Side-chain replacements in a minibinder against a muconolactone isomerase domain protein

The target was a muconolactone isomerase domain-containing protein from Hyphomicrobiales, modelled with this sequence: MIGAGAGVAQPAPTPTTKILAIGTLNPGVDQAKALAILPNEARETVELYLTGKIDQWYSRQDRRGVVFLLNVTDPAAAHDMLEKLPLGQAHLMSFELIPVGPISPLRLLEGMKSP

The starting binder had 72 residues: GRFRLLEALKAVKKDRSPENYDIAILVYGVQMMFPNGEIKSFEEFLKLVKYFGLTGISEEKIREVYEELFVN

Structure prediction before any mutation:
Amino acid sequence: MIGAGAGVAQPAPTPTTKILAIGTLNPGVDQAKALAILPNEARETVELYLTGKIDQWYSRQDRRGVVFLLNVTDPAAAHDMLEKLPLGQAHLMSFELIPVGPISPLRLLEGMKSP
Amino acid sequence: GRFRLLEALKAVKKDRSPENYDIAILVYGVQMMFPNGEIKSFEEFLKLVKYFGLTGISEEKIREVYEELFVN
Repeated sequence: MIGAGAGVAQPAPTPTTKILAIGTLNPGVDQAKALAILPNEARETVELYLTGKIDQWYSRQDRRGVVFLLNVTDPAAAHDMLEKLPLGQAHLMSFELIPVGPISPLRLLEGMKSP
Repeated sequence: GRFRLLEALKAVKKDRSPENYDIAILVYGVQMMFPNGEIKSFEEFLKLVKYFGLTGISEEKIREVYEELFVN
């Protein structure tokens, strides 16, 4: 069953290498209030991108909000970073944080049958 | 179909001019708040730009952004 190169039956857990942050503008937020904060929110978010904290970002298509793929790997640090943004400070935006890592290497599966 | 937000972010990363920075602020803010095309005219868009206090971007460029986000 196990090939010559696959002596390990169980791969180690993959490390957290990114955090997926799903941001939602809270329901019922007054649009004028959010718009007044938004220029500073955008400036600070662009700075997070330029300094390498945000790897990728997207606007949501299903509702008002954003999705970030963060280079920060500690969920508490990511939470603190996002809560310091102006919309977080105003309690108008909430984030769900999902730590993610790479899928286990295909090399482990190939070790079951030598090429 | 140019990739609007991604293009704005690439531009500001390459050259952090006031115009590129303001375009990124504008594109991000508009796409987050108005994902469904709720801005109905260039005049409405221009009022939003002025409300944001963006002074580094020309009216000609503002029109280009509007057209990419809401027309093209």

The site on the target combined helical residues, including L35, L38, P39, A42, R43, V46, E47, Y49 and L50, with strand residues such as L25, W57, Y58, S59, V66 and M93, and the loop residue R64. All structures and outcomes were computed, and none was measured in an experiment. Each variant was made from the best design so far, called the template. Replacements always refer to the binder, and target residues are identified as such.

1. The first variant combined K13R, Q31H, M33H and L48Y. Binder K13 had touched target Y49 and L50, binder Q31 had grazed target S59, and binder L48 had met target L35. Binder M33 had nestled among target L25, Q31, A34, L35, L38 and R64. The variant was predicted to bind far more weakly than the template. It could not be placed reliably on the target. A polar ring may have suited methionine's largely nonpolar niche poorly, although no replacement was isolated.

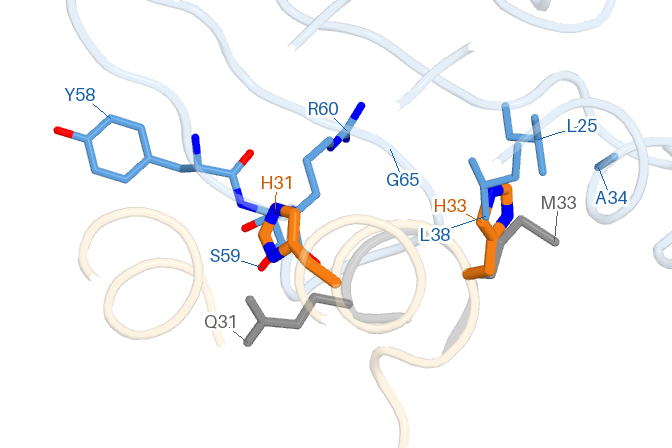
M33H and Q31H are laid onto the template's pose near target L25, A34, L38 and S59, with old side chains gray, new ones orange and target residues blue. Only one of the repeated predictions is pictured each time, with dashes for its possible hydrogen bonds; some don't hold up in repeat predictions, and the text doesn't count them.

2. Y21F and G29M altered helix 2, where the tyrosine had rested on target R43 and V46 and hydrogen-bonded to target E47, and the glycine had scarcely reached target L38. With this pair, predicted affinity fell. The phenylalanine lay against target R43, V46, E47 and L50, and the methionine reached target L38 and P39. Losing the hydroxyl's hydrogen bond may have outweighed the added packing, or the methionine may have fitted poorly.

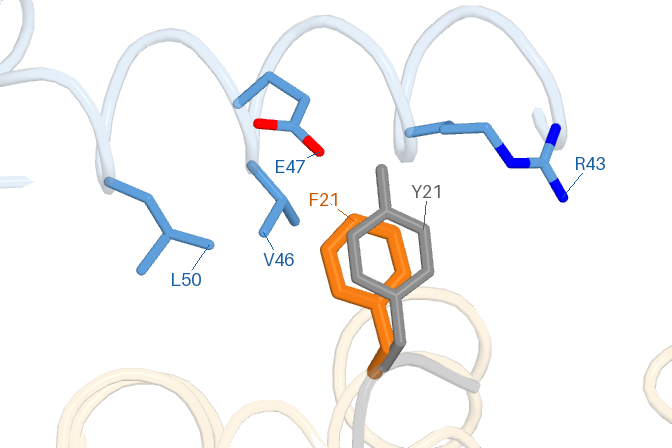
Y21F is shown with target R43, V46, E47 and L50.

3. L5F and Q31N replaced a helix 1 leucine lying on target W57 and a helix 2 glutamine that only brushed target S59. Modelled affinity turned out higher, and this variant became the template. Binder F5 stayed on target W57, while binder N31 settled against target S59 with a backbone hydrogen bond. Either aromatic packing on the tryptophan or a closer fit of the shorter amide could explain the gain.

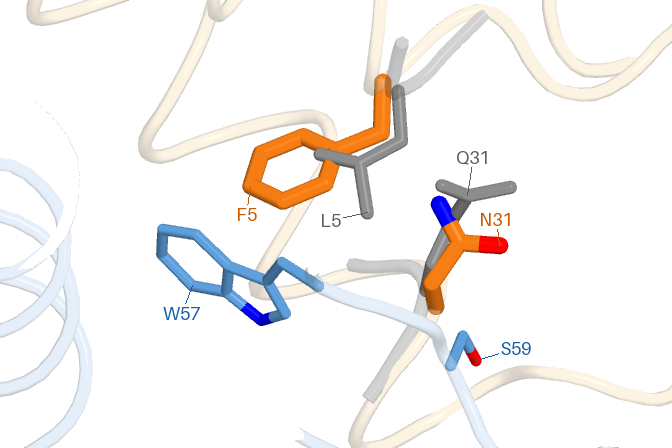
L5F and Q31N are shown with target W57 and S59.

4. K10R, Y28S, G29I and M32F came together. Binder K10 had no lasting contact, and binder G29 had grazed target L38. The tyrosine had covered target L38, E41, A42, W57 and V66, and the methionine had touched target L38, G65 and M93. Stronger binding was predicted, and all four replacements were carried forward. Binder R10 stayed off the target, and the serine kept only target W57. The isoleucine covered target L38, P39 and A42, and the phenylalanine fitted among target L25, L38, G65, V66 and M93. Shrinking position 28 plausibly made room for two larger nonpolar neighbours on helix 2.

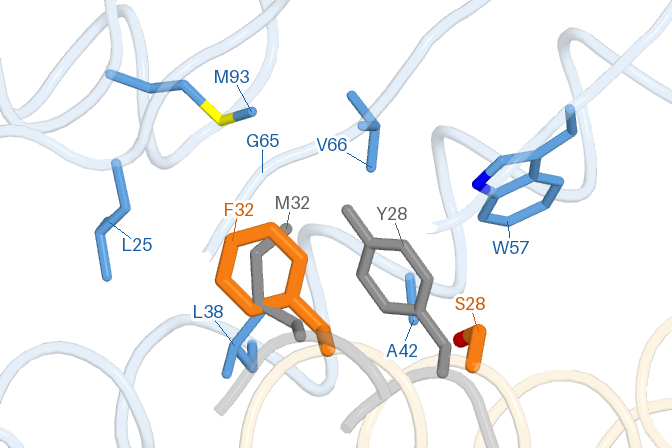
M32F and Y28S are shown with target L25, L38, A42, W57, V66 and M93.

5. The next variant carried F5I, L9F, Y21W and F34H. Binder F5 and L9 had shared target W57, with the leucine also on target Y49. Binder Y21 had spanned target R43, V46, E47 and L50, and binder F34, in a loop, had touched target L35. Computed affinity dropped sharply. Both helix 1 positions kept their partners, but the new tryptophan made no hydrogen bond to target E47, and the histidine left target L35. Either loss may have contributed.

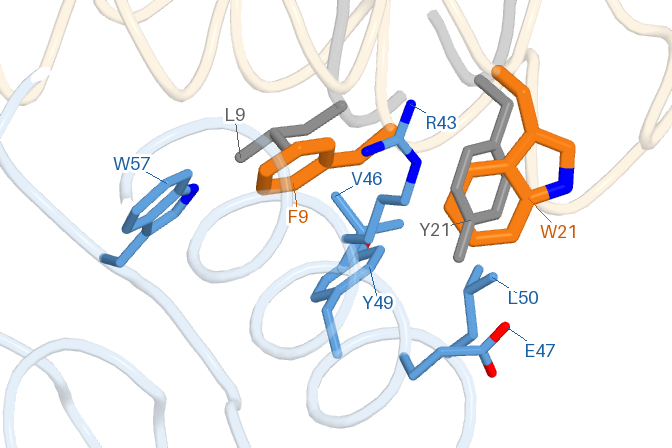
Y21W and L9F are shown with target V46, E47, Y49, L50 and W57.

6. N31D, F32L, F34L and Y51L replaced the asparagine bonded to target S59, the ring lodged by target L38, V66 and M93, and two aromatics on target L35. Predicted affinity came out much lower. The aspartate lost the hydrogen bond, and binder L32 left the pocket for target S59. Binder L34 still touched target L35, but binder L51 disengaged. Leucine was probably too small to stand in for the rings at positions 32 and 51, though the new charge may also have mattered.

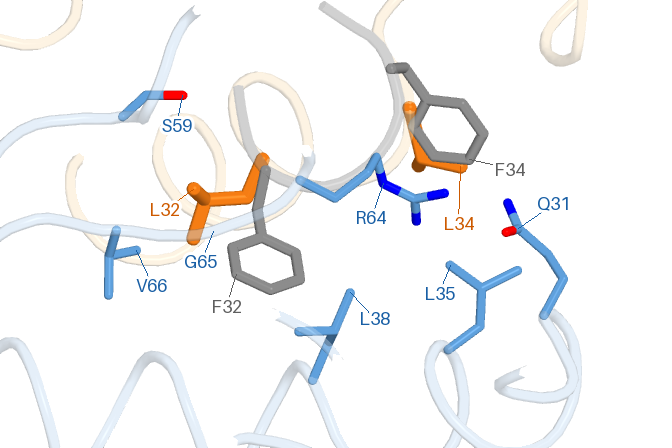
F32L and F34L are shown with target L35, L38, S59 and V66.

7. L9I and I25W changed a leucine on target Y49 and W57 and an isoleucine on target A42 and R43. The variant was expected to bind far more weakly than the template, and no dependable bound arrangement emerged. Position 25 lay close against the target helix, so tryptophan may have been too bulky, although its effect was not separated from that of L9I.

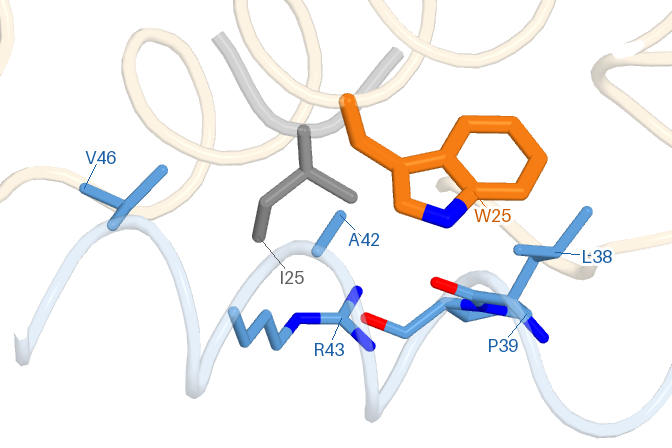
I25W is shown with target L38, P39, A42, R43 and V46.

8. L9F was paired with R16A. The leucine had touched target Y49 and W57, while the loop arginine had formed a salt bridge with target E47 and leaned on target L50. Modelled affinity declined. Binder F9 kept the same partners, whereas the alanine made no lasting contact. Removal of the arginine's charge and reach was a plausible cause, but a cost from the larger ring could not be excluded.

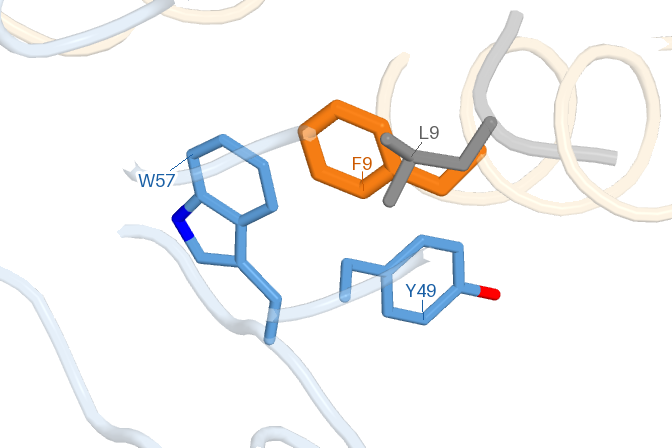
L9F is shown with target Y49 and W57.

9. L9F, again facing target Y49 and W57, was combined with Y21K, which replaced the tyrosine bonded to target E47 and resting on target R43, V46 and L50. Affinity was computed to be lower. The phenylalanine retained both aromatic partners, but the lysine only skimmed target E47 and L50 and formed no salt bridge. The loss of the tyrosine's contacts may have been responsible, though L9F had featured only in variants with weaker predicted binding.

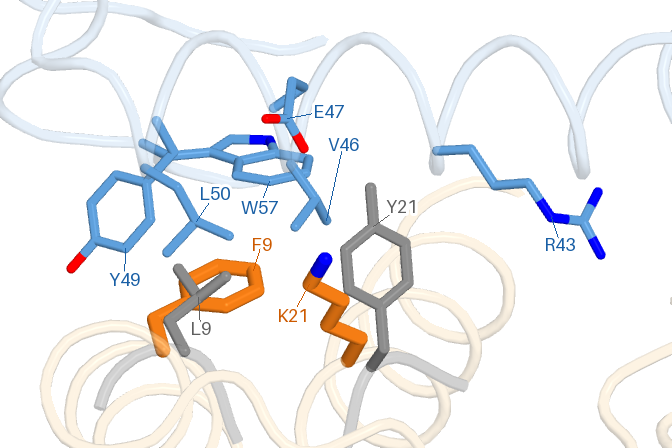
Y21K and L9F are shown with target E47, Y49, L50 and W57.

10. F5K, I25V, S28A and F34I were introduced together. Binder F5 and S28 had touched target W57, binder I25 target A42 and R43, and binder F34 target L35. Weaker binding than the template's was predicted. The lysine and alanine stayed on target W57, and the lysine added a hydrogen bond to target S59. However, the valine lost target A42 and binder I34 lost target L35, suggesting that the new bond did not repay the thinner nonpolar packing.

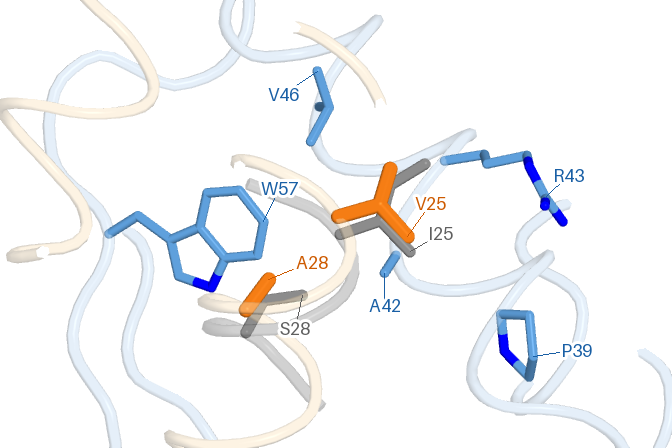
I25V and S28A are shown with target A42, R43 and W57.

11. L9M and F52Y replaced the leucine on target Y49 and W57 and a helix 3 phenylalanine on target L35 and P39. With both in place, predicted affinity fell steeply. The methionine preserved the leucine's contacts. The tyrosine kept target P39 but traded packing on target L35 for a hydrogen bond to its backbone, and binder I29 lost target P39. Accommodating the hydroxyl may have shifted the interface, but the contacts did not fully explain so large a drop.

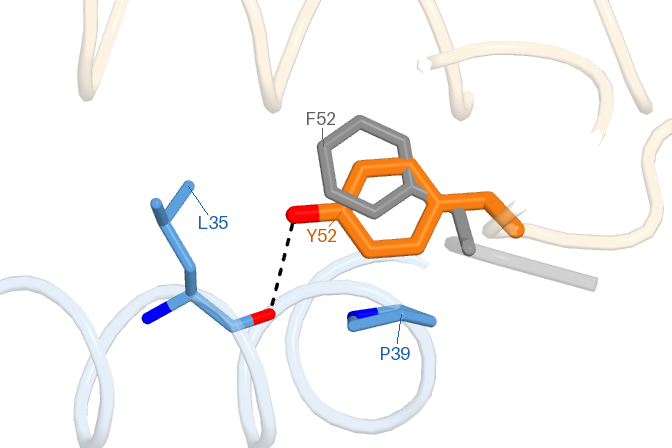
F52Y is shown with target L35 and P39.

12. F32I and M33Q changed adjacent helix 2 residues. The phenylalanine had contacted target L25, L38, G65, V66 and M93, and the methionine target Q31, A34, L35, L38 and R64. Computed affinity turned out far lower. The isoleucine reached only target L38 and V66, while the glutamine touched target L38 and hydrogen-bonded to target R64. A shorter side chain beside a more polar one probably left this hydrophobic region poorly filled.

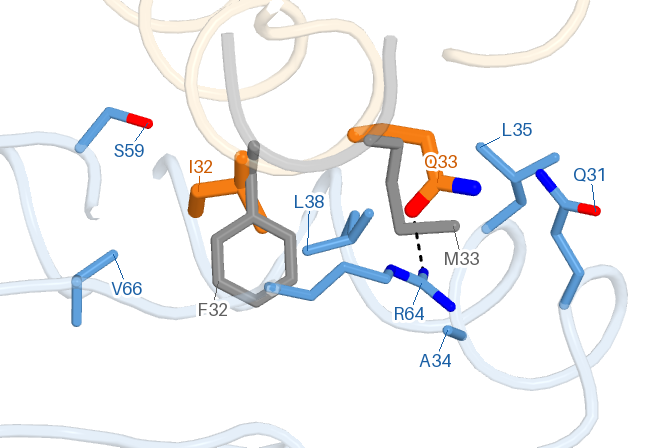
M33Q and F32I are shown with target A34, L35, L38, R64 and V66.

13. L6Q and A8V replaced two helix 1 residues that had no persistent contact with the target. The variant was predicted to bind more strongly and became the template. The glutamine hydrogen-bonded to the backbone of target W57 and lay against target Y58, which binder F5 now also touched. The valine remained outside the interface. An amide pairing with an exposed strand backbone was the likelier explanation, although an indirect effect of A8V remained possible.

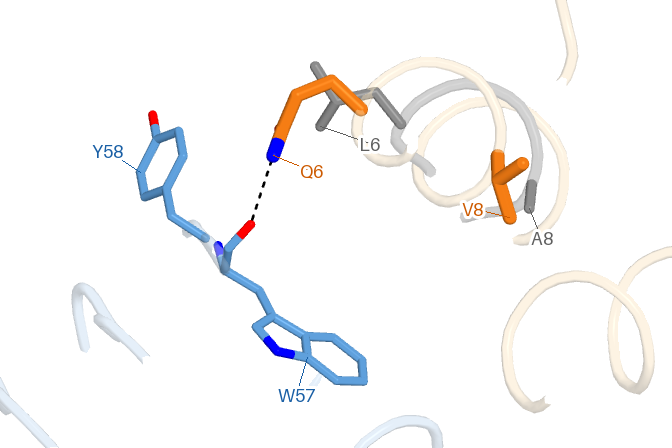
L6Q and A8V are shown with target W57 and Y58.

14. Y21F, I25V, F52M and L54V were combined. The tyrosine had engaged target V46, E47 and L50, the isoleucine target A42 and R43, and the phenylalanine target L35 and P39, while the loop leucine had grazed target R43. Expected affinity decreased. Both valines kept their predecessors' contacts, but binder F21 could not hydrogen-bond to target E47. Binder M52 lost target L35 while gaining a backbone hydrogen bond to target R43. The missing hydroxyl and the missing helix 3 ring were both plausible causes.

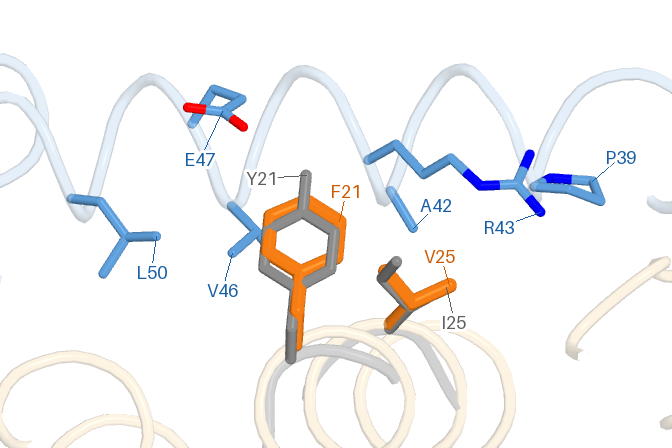
Y21F and I25V are shown with target A42, R43, V46, E47 and L50.

15. V12L and Y21R replaced a helix 1 valine on target L50 and the tyrosine that had touched target V46 and L50 and bonded to target E47. Predicted affinity was essentially unchanged, and the template was retained. The leucine stayed on target L50, and the arginine formed a salt bridge with target E47. That charge pair, which lysine had not achieved, may have offset the lost ring packing.

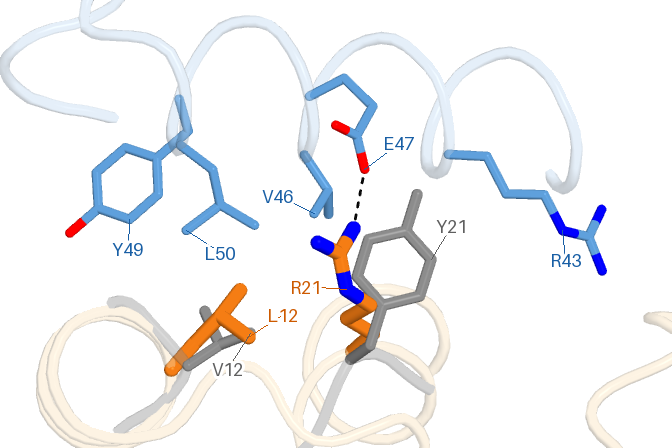
Y21R and V12L are shown with target V46, E47 and L50.

16. F5L, L9I, F34G and F52L were made together. Binder F5 had touched target W57 and Y58, binder L9 target Y49 and W57, and binder F34 and F52 target L35. Far weaker binding was predicted. Binder L5 lost target Y58, and binder Q6 lost its hydrogen bond, although binder I9 kept both partners. Neither binder G34 nor binder L52 packed against target L35. Removing three rings probably loosened both ends of the interface.

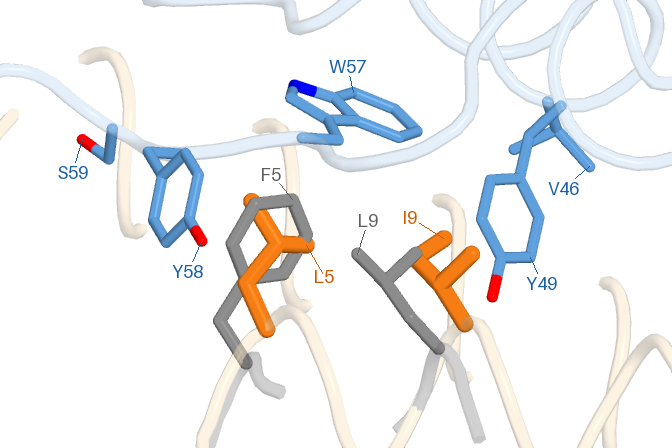
F5L and L9I are shown with target Y49, W57 and Y58.

The best design was variant 13, which carried L5F, L6Q, A8V, K10R, Y28S, G29I, Q31N and M32F. Its interface was modelled with confidence, and it was predicted to bind far better than the starting binder. Its sequence was: GRFRFQEVLRAVKKDRSPENYDIAILVSIVNFMFPNGEIKSFEEFLKLVKYFGLTGISEEKIREVYEELFVN

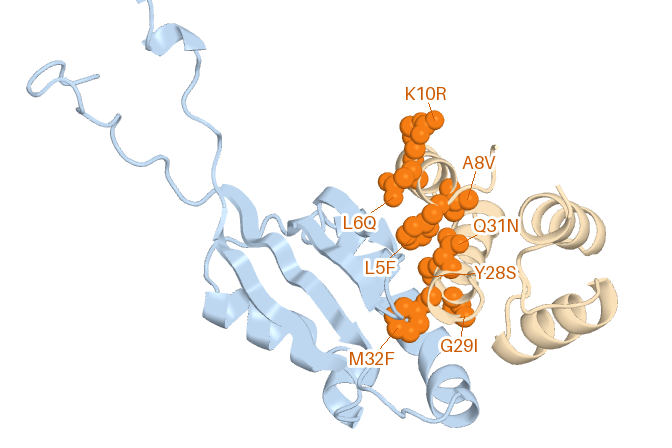
The final complex is shown with the target pale blue, the binder pale orange and the side chains that differ from the start as orange spheres.

Taken together, the predictions favored a nonpolar core on helix 2, with binder I25 and I29 along the target helix, a small residue at position 28, and binder F32 and M33 filling the region around target L38. They favored aromatics at binder positions 34, 51 and 52 over target L35, and binder F5 and L9 against target W57 and its aromatic neighbours. The preferred polar residues had specific partners: binder Q6 with the backbone of target W57, binder N31 with target S59, binder R16 near target E47 and L50, and tyrosine or arginine at binder position 21 with target E47.

Because replacements always came in groups, these preferences were inferences. Within that limit, the predictions argued against smaller aliphatic residues at binder position 32, polar ones at 33, tryptophan or valine at 25, replacing the leucine at 9 or the phenylalanines at 34 and 52, and any residue at 21 that failed to bond with target E47.